# Fitting a minibinder to YkgD, side chain by side chain

Near the end of the target chain, a phenylalanine on a strand offers a broad, greasy ring for a binder to gather around. The target is YkgD, a transcriptional regulator from Enterobacteriaceae, and the sequence here may be just one of its domains. All structures and binding outcomes below were predicted by computer, not measured.

Target sequence: MDALSRLLMLNAPQGTIDKNCVLGSDWQLPHGAGELSVIRWHALTQGAAKLEMPTGEIFTLRPGNVVLLPQNSAHRLSHVDNESTCIVCGTLRLQHSARYFLTSLPETLFFSTG

Starting minibinder, 78 residues: MRSVYFALYRSSKGIYIFVAQFSEKENGDGDYAFNIDISILHVESEEELKEYEELIEEAIKDARKKYGNNFEIVFKER

Predicted structure:
């Protein structure tokens, strides 16, 4: 087992998948801001989606993209086109004390397979 | 583009090391399987940090070898 895998296993937070969604056309999923000790994430596995932050910043998610919201910030997911969309949504719960650290992370962390 | 994100943050509450890895392996039939791994390590002092220093250095090397340009390290020091 390489060192990166060992580091990742040392203190993995507890997490749940909030839902798996297969969505048709013309959809919108608003998310309110949540508990600061929780990281929210969305993974796009089929189709495409827009993620809009309250600042007006917009990201487009495509298959193989993941966005983390370390501060559990409000945001909105919506369709891009009429194709079916598959989104896996989840949370990672941290100890209450970690909320101070989480506010030092970016509001979004965007990951992609390169 | 990013597959791994490292952050080290020093504060009055101690030292936090955040690492997140997104990995994906496409099945032979085109289905996507993915994995999101996150670890947050909290140590109370620089002395305690030394216990993990070698592991962190090796993990950074492994990430660079595995992900090349899709790798980011951020150090937030006061």
């Amino acid at each position: 087992m390489d060192a990166l895998s060992r580091l990742l296993m040392l203190n993995a937070p507890q997490g749940t998948i909030d839902k798996n969604c297969v969505l048709g056309s013309d959809w919108q999923l608003p998310h309110g801001a949540g508990e600061l000790s929780v990281i929210r994430w969305h993974a796009l596995t089929q189709g495409a989606a827009k993620l809009e932050m309250p600042t007006g910043e917009i990201f487009t998610l495509r298959p193989g993209n993941v966005v983390l919201l370390p501060q559990n910030s409000a945001h909105r997911l919506s369709h891009v086109d009429n194709e079916s969309t598959c989104i896996v949504c989840g949370t990672l719960r941290l100890q209450h004390s970690a909320r101070y650290f989480l506010t030092s992370l970016p509001e979004t962390l965007f990951f992609s397979t390169g | 583009m990013r597959s791994v994100y490292f952050a080290l943050y020093r504060s009055s509450k101690g030292i936090y090391i955040f690492v997140a890895q997104f990995s994906e392996k496409e099945n032979g039939d085109g289905d996507y399987a993915f994995n999101i791994d996150i670890s947050i390590l909290h140590v109370e002092s620089e002395e305690e940090l030394k216990e993990y220093e070698e592991l962190i250095e090796e993990a950074i090397k492994d990430a660079r070898k595995k992900y090349g340009n899709n790798f980011e390290i951020v150090f937030k020091e006061r």

The starting binder laid its strands across a largely hydrophobic surface that included the target's Phe111, Trp41 and Phe101, while its helix rested against the target's Ala3, Leu4 and Leu7. Each mutant was made from, and compared with, the best design so far, called the parent sequence.

## 1. Phenylalanine 22 to proline

In the binder's second strand, phenylalanine 22 was changed to proline. Its ring had covered the target's Gly64, Val66, Phe111, Ser112 and Thr113.

Predicted affinity increased, and this mutant became the parent sequence. Pro22 touched only Phe111 and Thr113, but the binder's Met1 gained contact with target Asn65 and Phe111, and its Arg2 formed a backbone hydrogen bond with target Phe110. A compact, rigid residue may have let the start of the binder chain settle closer.

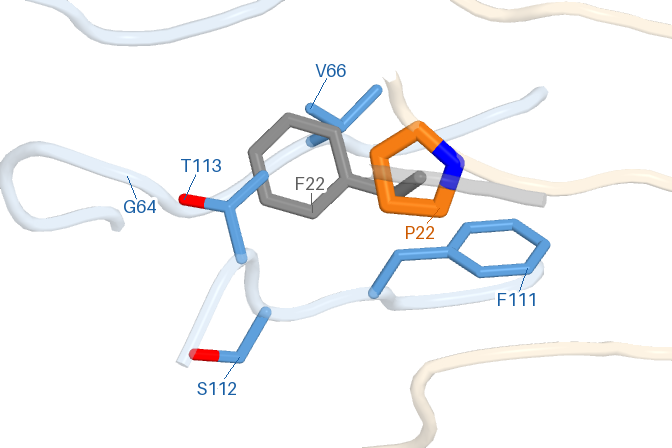
Phenylalanine 22 to proline, with the old side chain in gray, the new one in orange, and target residues including Val66, Phe111 and Thr113 in blue. Here and below, any dashes link polar atoms that lie close in one sampled model; the description keeps to bonds found in a majority of the models.

## 2. Phenylalanine 18 to arginine

On the same strand, phenylalanine 18, which lay against the target's Phe101 and Leu105, was changed to arginine.

Computed binding went down sharply, and the binder could no longer be placed reliably on the target. The likely cause was the cost of burying a charge among nonpolar side chains.

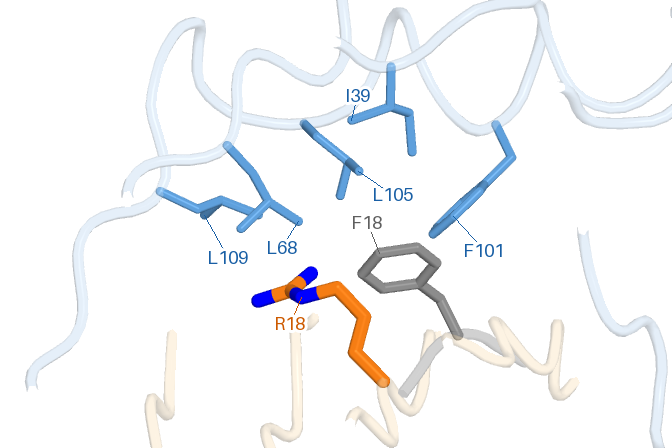
Phenylalanine 18 to arginine, near target Phe101, Leu105 and Leu109.

## 3. Valine 4 to lysine

This mutant changed the binder's valine 4 to lysine. The valine had touched Leu4 of the target.

Predicted binding was far weaker, with no dependable arrangement of the complex. A long, charged side chain probably suited this spot poorly, beside a helix rich in leucines.

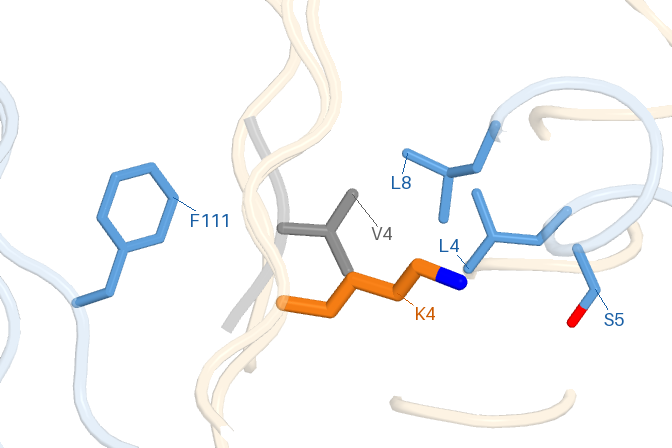
Valine 4 to lysine, laid onto the parent's pose, near target Leu4, Leu8 and Phe111.

## 4. Tyrosine 9 to arginine

In the binder's first strand, tyrosine 9 was changed to arginine. The ring had leaned on the target's Phe101 and Ser104.

The replacement was predicted to be harmless, but was not carried forward. Arg9 kept both contacts and formed hydrogen bonds to target Ser104 and the backbone of Tyr100. Having polar partners within reach may explain why a charge was tolerated here.

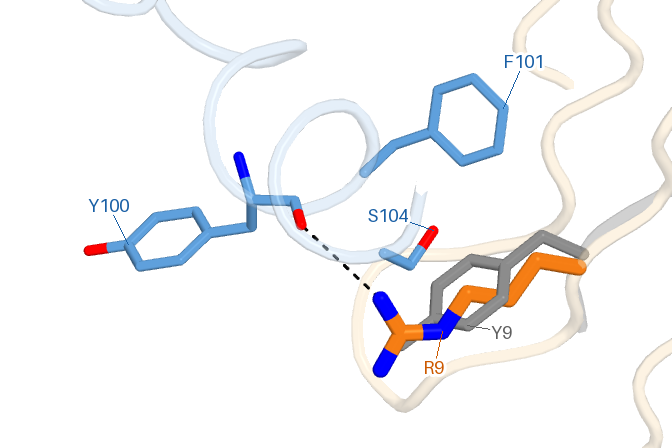
Tyrosine 9 to arginine, beside target Tyr100, Phe101 and Ser104.

## 5. Tyrosine 5 to tryptophan

Also in the first strand, tyrosine 5, a neighbor of the target's Leu105, Leu109 and Phe111, was changed to tryptophan.

Predicted affinity decreased greatly. Trp5 kept Leu109 and Phe111 but lost Leu105, and the binder's Arg2 lost both its side-chain hydrogen bond to the target's Phe110 backbone and its contact with Phe111. The larger ring may have crowded this corner.

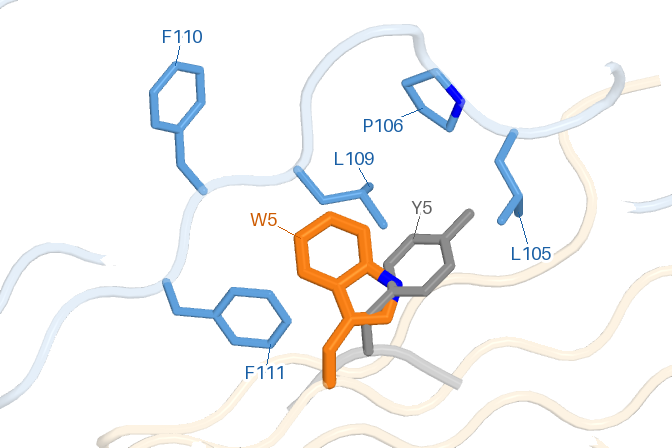
Tyrosine 5 to tryptophan, with target Leu105, Leu109 and Phe111.

## 6. Isoleucine 36 to methionine

The binder's isoleucine 36 was changed to methionine. From the third strand, it had reached the target's Trp41, Val66, Leu68 and Phe111.

Computed binding went down. Met36 touched the same residues, so its contacts offer little explanation, though neighboring Asn35 lost touch with target Trp41. Isoleucine branches next to the backbone and may have supported the strand better than flexible methionine.

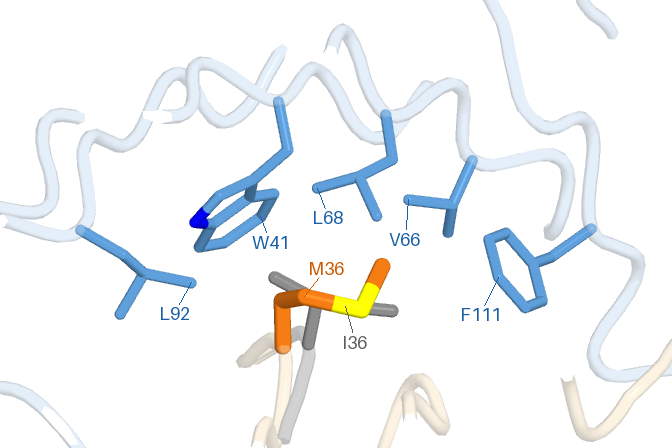
Isoleucine 36 to methionine, among target Trp41, Val66, Leu68 and Phe111.

## 7. Alanine 20 to leucine

In the binder's second strand, alanine 20 was changed to leucine. Its methyl group had rested on the target's Phe111.

Predicted binding was reduced. Leu20 reached target Val66 as well as Phe111, but the binder shifted, and its Met1 came away from target Asn65, Phe111 and Ser112. There was apparently too little room for the extra bulk.

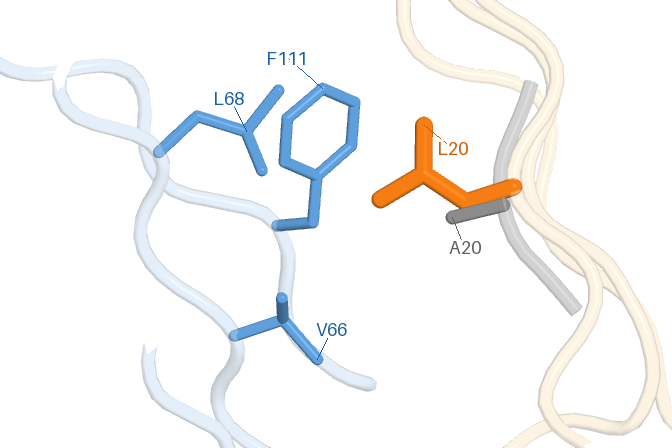
Alanine 20 to leucine, with the old binder laid onto the new pose, near target Val66, Leu68 and Phe111.

## 8. Alanine 20 to valine

The same alanine 20, sitting against the target's Phe111, was next changed to valine.

This was also predicted to be harmful. Val20 added target Val66, the binder moved, and its Met1 lost the same partners. That even valine had this effect suggests a tight space suited to a very small side chain.

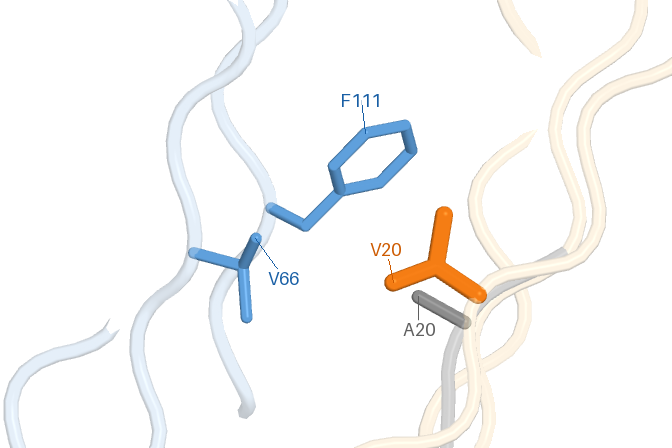
Alanine 20 to valine, with the old binder laid onto the new pose, near target Val66 and Phe111.

## 9. Serine 39 to aspartate and lysine 76 to arginine

Two binder replacements came together: serine 39 to aspartate in the third strand, and lysine 76 to arginine in the fourth. Ser39 had touched target Leu8 and hydrogen-bonded to the target backbone at Leu7 and Asn11, as Lys76 had at Ser104.

Predicted binding was weaker. Asp39 bonded to target Leu10 and Asn11 but no longer to Leu7, while Arg76 only grazed Ser104. The lost bonds or a partly buried negative charge could be responsible, and the two replacements cannot be separated.

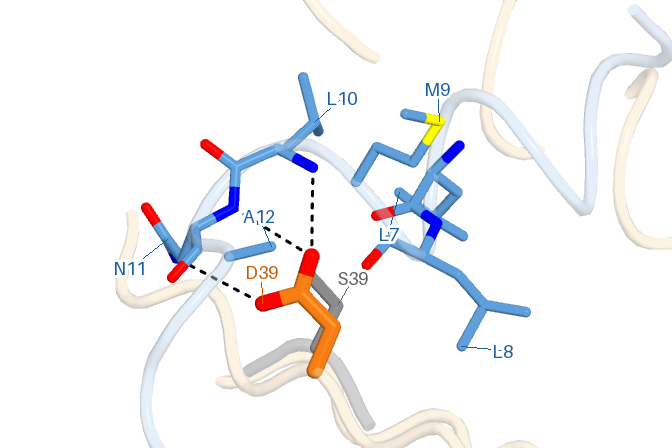
Serine 39 to aspartate, alongside target Leu7, Leu8, Leu10 and Asn11.

## 10. Serine 11 to methionine

In a binder loop, serine 11, which had no consistent contact with the target, was changed to methionine.

Computed binding went up, and the replacement joined the parent sequence. Met11 reached the target's Phe101, and the binder's Tyr9 gained target Leu105, although its Lys76 lost the bond to Ser104. A flexible, nonpolar side chain probably helped by covering more of the aromatic ring.

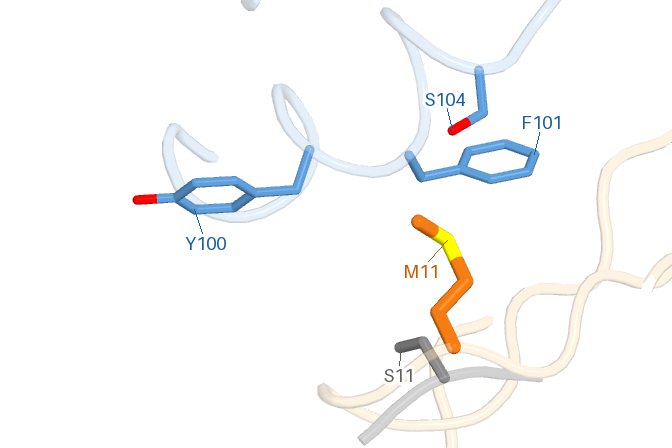
Serine 11 to methionine, near target Tyr100, Phe101 and Ser104.

## 11. Phenylalanine 34 to tryptophan and isoleucine 38 to methionine

This mutant changed phenylalanine 34 to tryptophan and isoleucine 38 to methionine, both in the binder's third strand. The former had touched the target's Thr45, Gly64 and Thr113, and the latter its Pro13 and Leu92.

Predicted binding was essentially unchanged, and neither was kept. Trp34 lost Thr45, while Met38 traded Pro13 for target Ile39. The pair seems to have rearranged the packing without improving it.

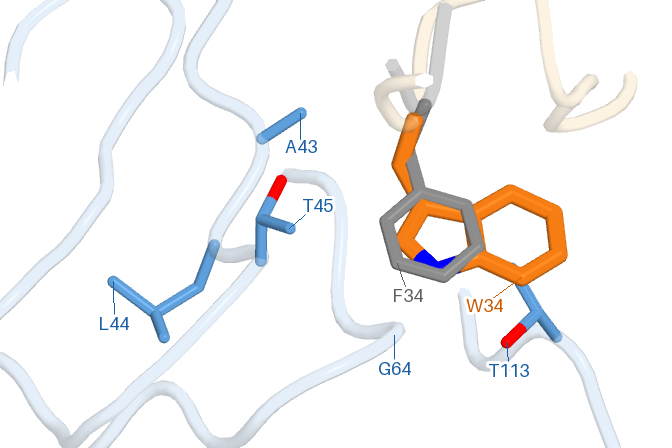
Phenylalanine 34 to tryptophan, with target Thr45, Gly64 and Thr113.

## 12. Phenylalanine 18 to leucine

The binder's phenylalanine 18, still against the target's Phe101 and Leu105, was changed to leucine.

Predicted affinity stayed about level, and the parent sequence was retained. Leu18 held on to Phe101 alone. Set beside the arginine mutant, this suggests that nonpolar character mattered more here than an aromatic ring.

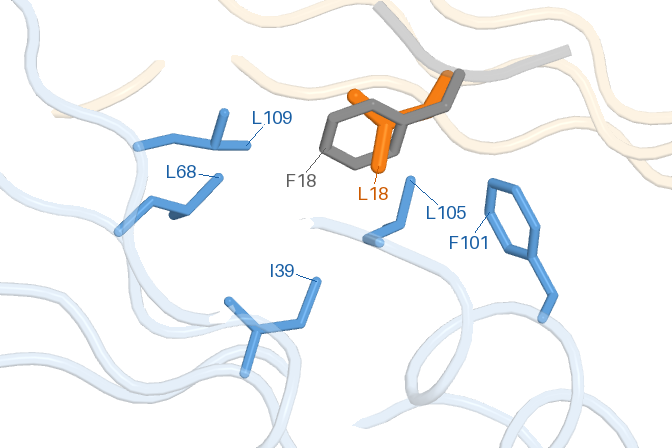
Phenylalanine 18 to leucine, near target Phe101, Leu105 and Leu109.

## 13. Glutamate 24 to methionine and phenylalanine 34 to isoleucine

In the binder's second and third strands, glutamate 24 was changed to methionine and phenylalanine 34 to isoleucine. Glu24 had lacked a lasting target partner, while Phe34 lay on the target's Thr45, Gly64 and Thr113.

Predicted binding was improved, and both replacements were carried forward. Met24 took over the ring's former partners and added target Ala43, while Ile34 met target Trp41, Ala43 and Val88. Together they may have filled this surface better, but neither was tried alone, so the credit belongs to the pair.

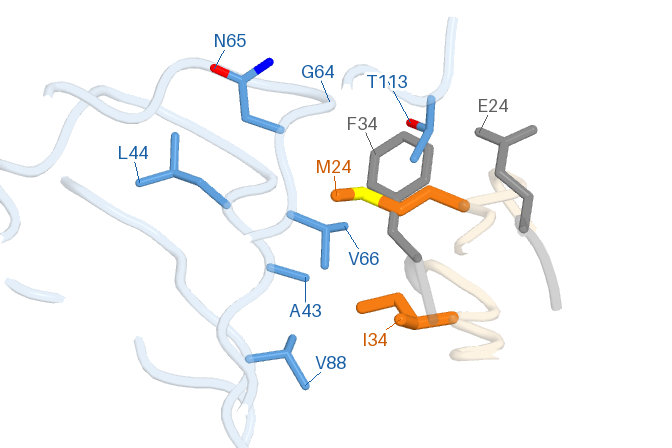
Glutamate 24 to methionine and phenylalanine 34 to isoleucine, with target Ala43, Gly64, Val88 and Thr113.

## 14. Valine 19 to phenylalanine

In the binder's second strand, valine 19 was changed to phenylalanine. It had nestled against Leu7 and Leu8 of the target's first helix.

Predicted affinity decreased. Phe19 touched target Leu4 and Leu8 but not Leu7. The binder's Phe6 also lost Leu7, and its Ser39 lost a hydrogen bond to target Asn11. The ring was probably too large to let that helix sit snugly.

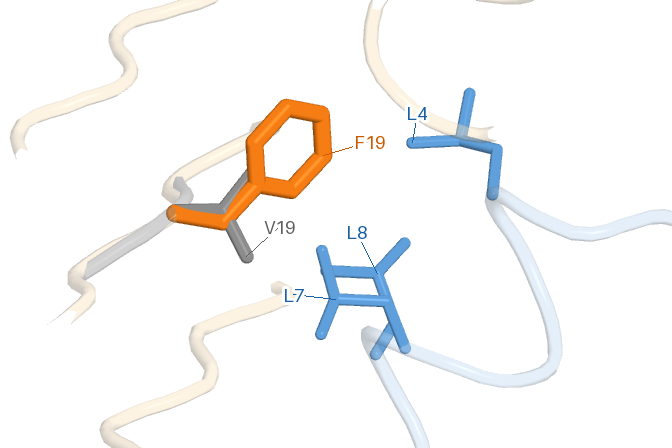
Valine 19 to phenylalanine, beside target Leu4, Leu7 and Leu8.

## 15. Proline 22 to serine

The binder's proline 22, by now touching the target's Val66 and Phe111, was changed to serine.

Computed binding went down steeply. Ser22 kept only Phe111, and the binder's Met1 lost contact with that ring. Small size was evidently not enough: proline's nonpolar surface or its restraint on the backbone may have been needed too.

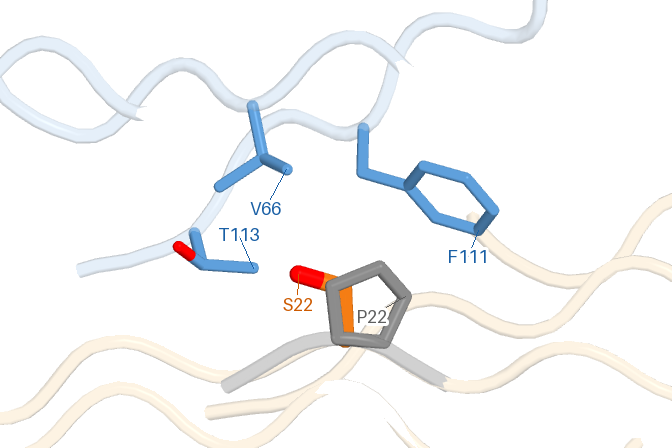
Proline 22 to serine, near target Val66, Phe111 and Thr113.

## 16. Serine 3 to alanine

In the binder's opening loop, serine 3 was changed to alanine. Its hydroxyl had bonded to the backbone of the target's Ser112.

Predicted binding was much the same, and the replacement was not adopted. Ala3 merely brushed target Phe111 and Ser112. The hydrogen bond probably added little, as is common where water can supply a substitute.

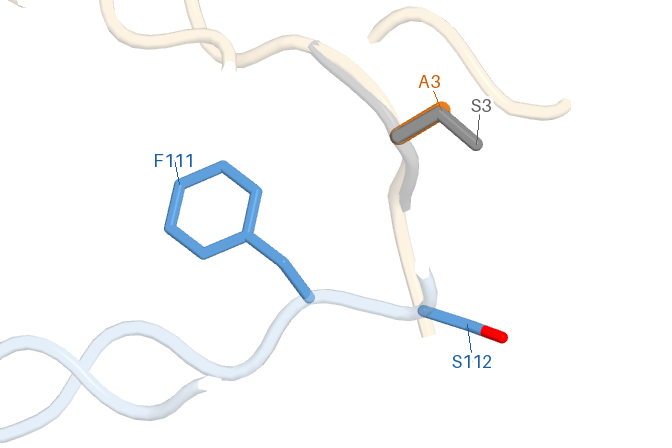
Serine 3 to alanine, next to target Phe111 and Ser112.

## 17. Proline 22 to glutamine

This mutant changed the binder's proline 22, in contact with the target's Val66 and Phe111, to glutamine.

The replacement was predicted to be very harmful. Gln22 kept both partners, but the binder's Met1 lost target Phe110 and Phe111, and its Ile34 lost target Trp41. As with serine, added polarity or backbone freedom may have unsettled the surrounding fit.

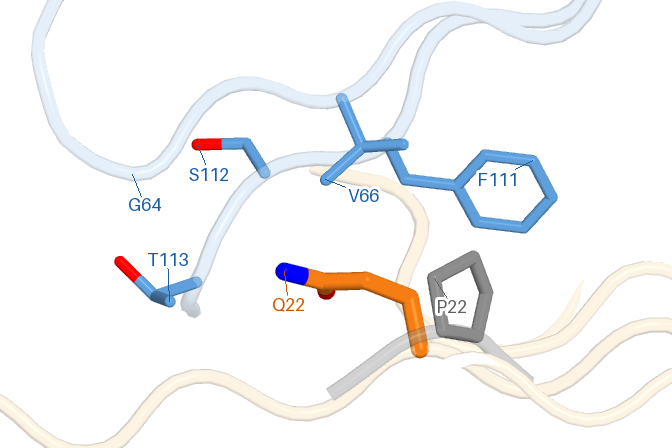
Proline 22 to glutamine, with target Gly64, Val66, Phe111 and Thr113.

## What YkgD wants from a binder

The best design overall was mutant 13, which combined serine 11 to methionine, phenylalanine 22 to proline, glutamate 24 to methionine and phenylalanine 34 to isoleucine. Its predicted binding was far stronger than that of the starting design, and its interface was modelled with confidence.

Final sequence: MRSVYFALYRMSKGIYIFVAQPSMKENGDGDYAINIDISILHVESEEELKEYEELIEEAIKDARKKYGNNFEIVFKER

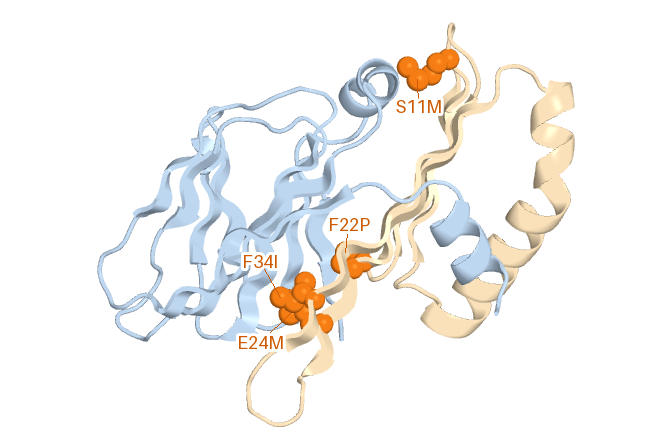
The whole final complex, with the target in pale blue, the binder in pale orange and the side chains that differ from the start as orange spheres.

Around the target's Phe111 and Val66, the predictions favored a close fit, with tyrosine at binder position 5, alanine at 20 and proline at 22. Near the target's Phe101, they favored nonpolar cover from methionine at binder position 11 and phenylalanine or leucine at 18. Across the target's Trp41, Ala43 and Thr45, they favored the binder's Met24 and Ile34 as a pair, with isoleucine kept at 36. Against the target's first helix, valines were preferred at binder positions 4 and 19.

Binder positions 3 and 9 looked more forgiving, accepting alanine and arginine respectively. Otherwise, the predictions argued against positive charge at 4 and 18, extra bulk at 5, 19 and 20, polar side chains at 22, and aspartate at 39 combined with arginine at 76. On the whole, they favored covering more of the target with nonpolar side chains where there was room, and leaving tight spaces uncrowded.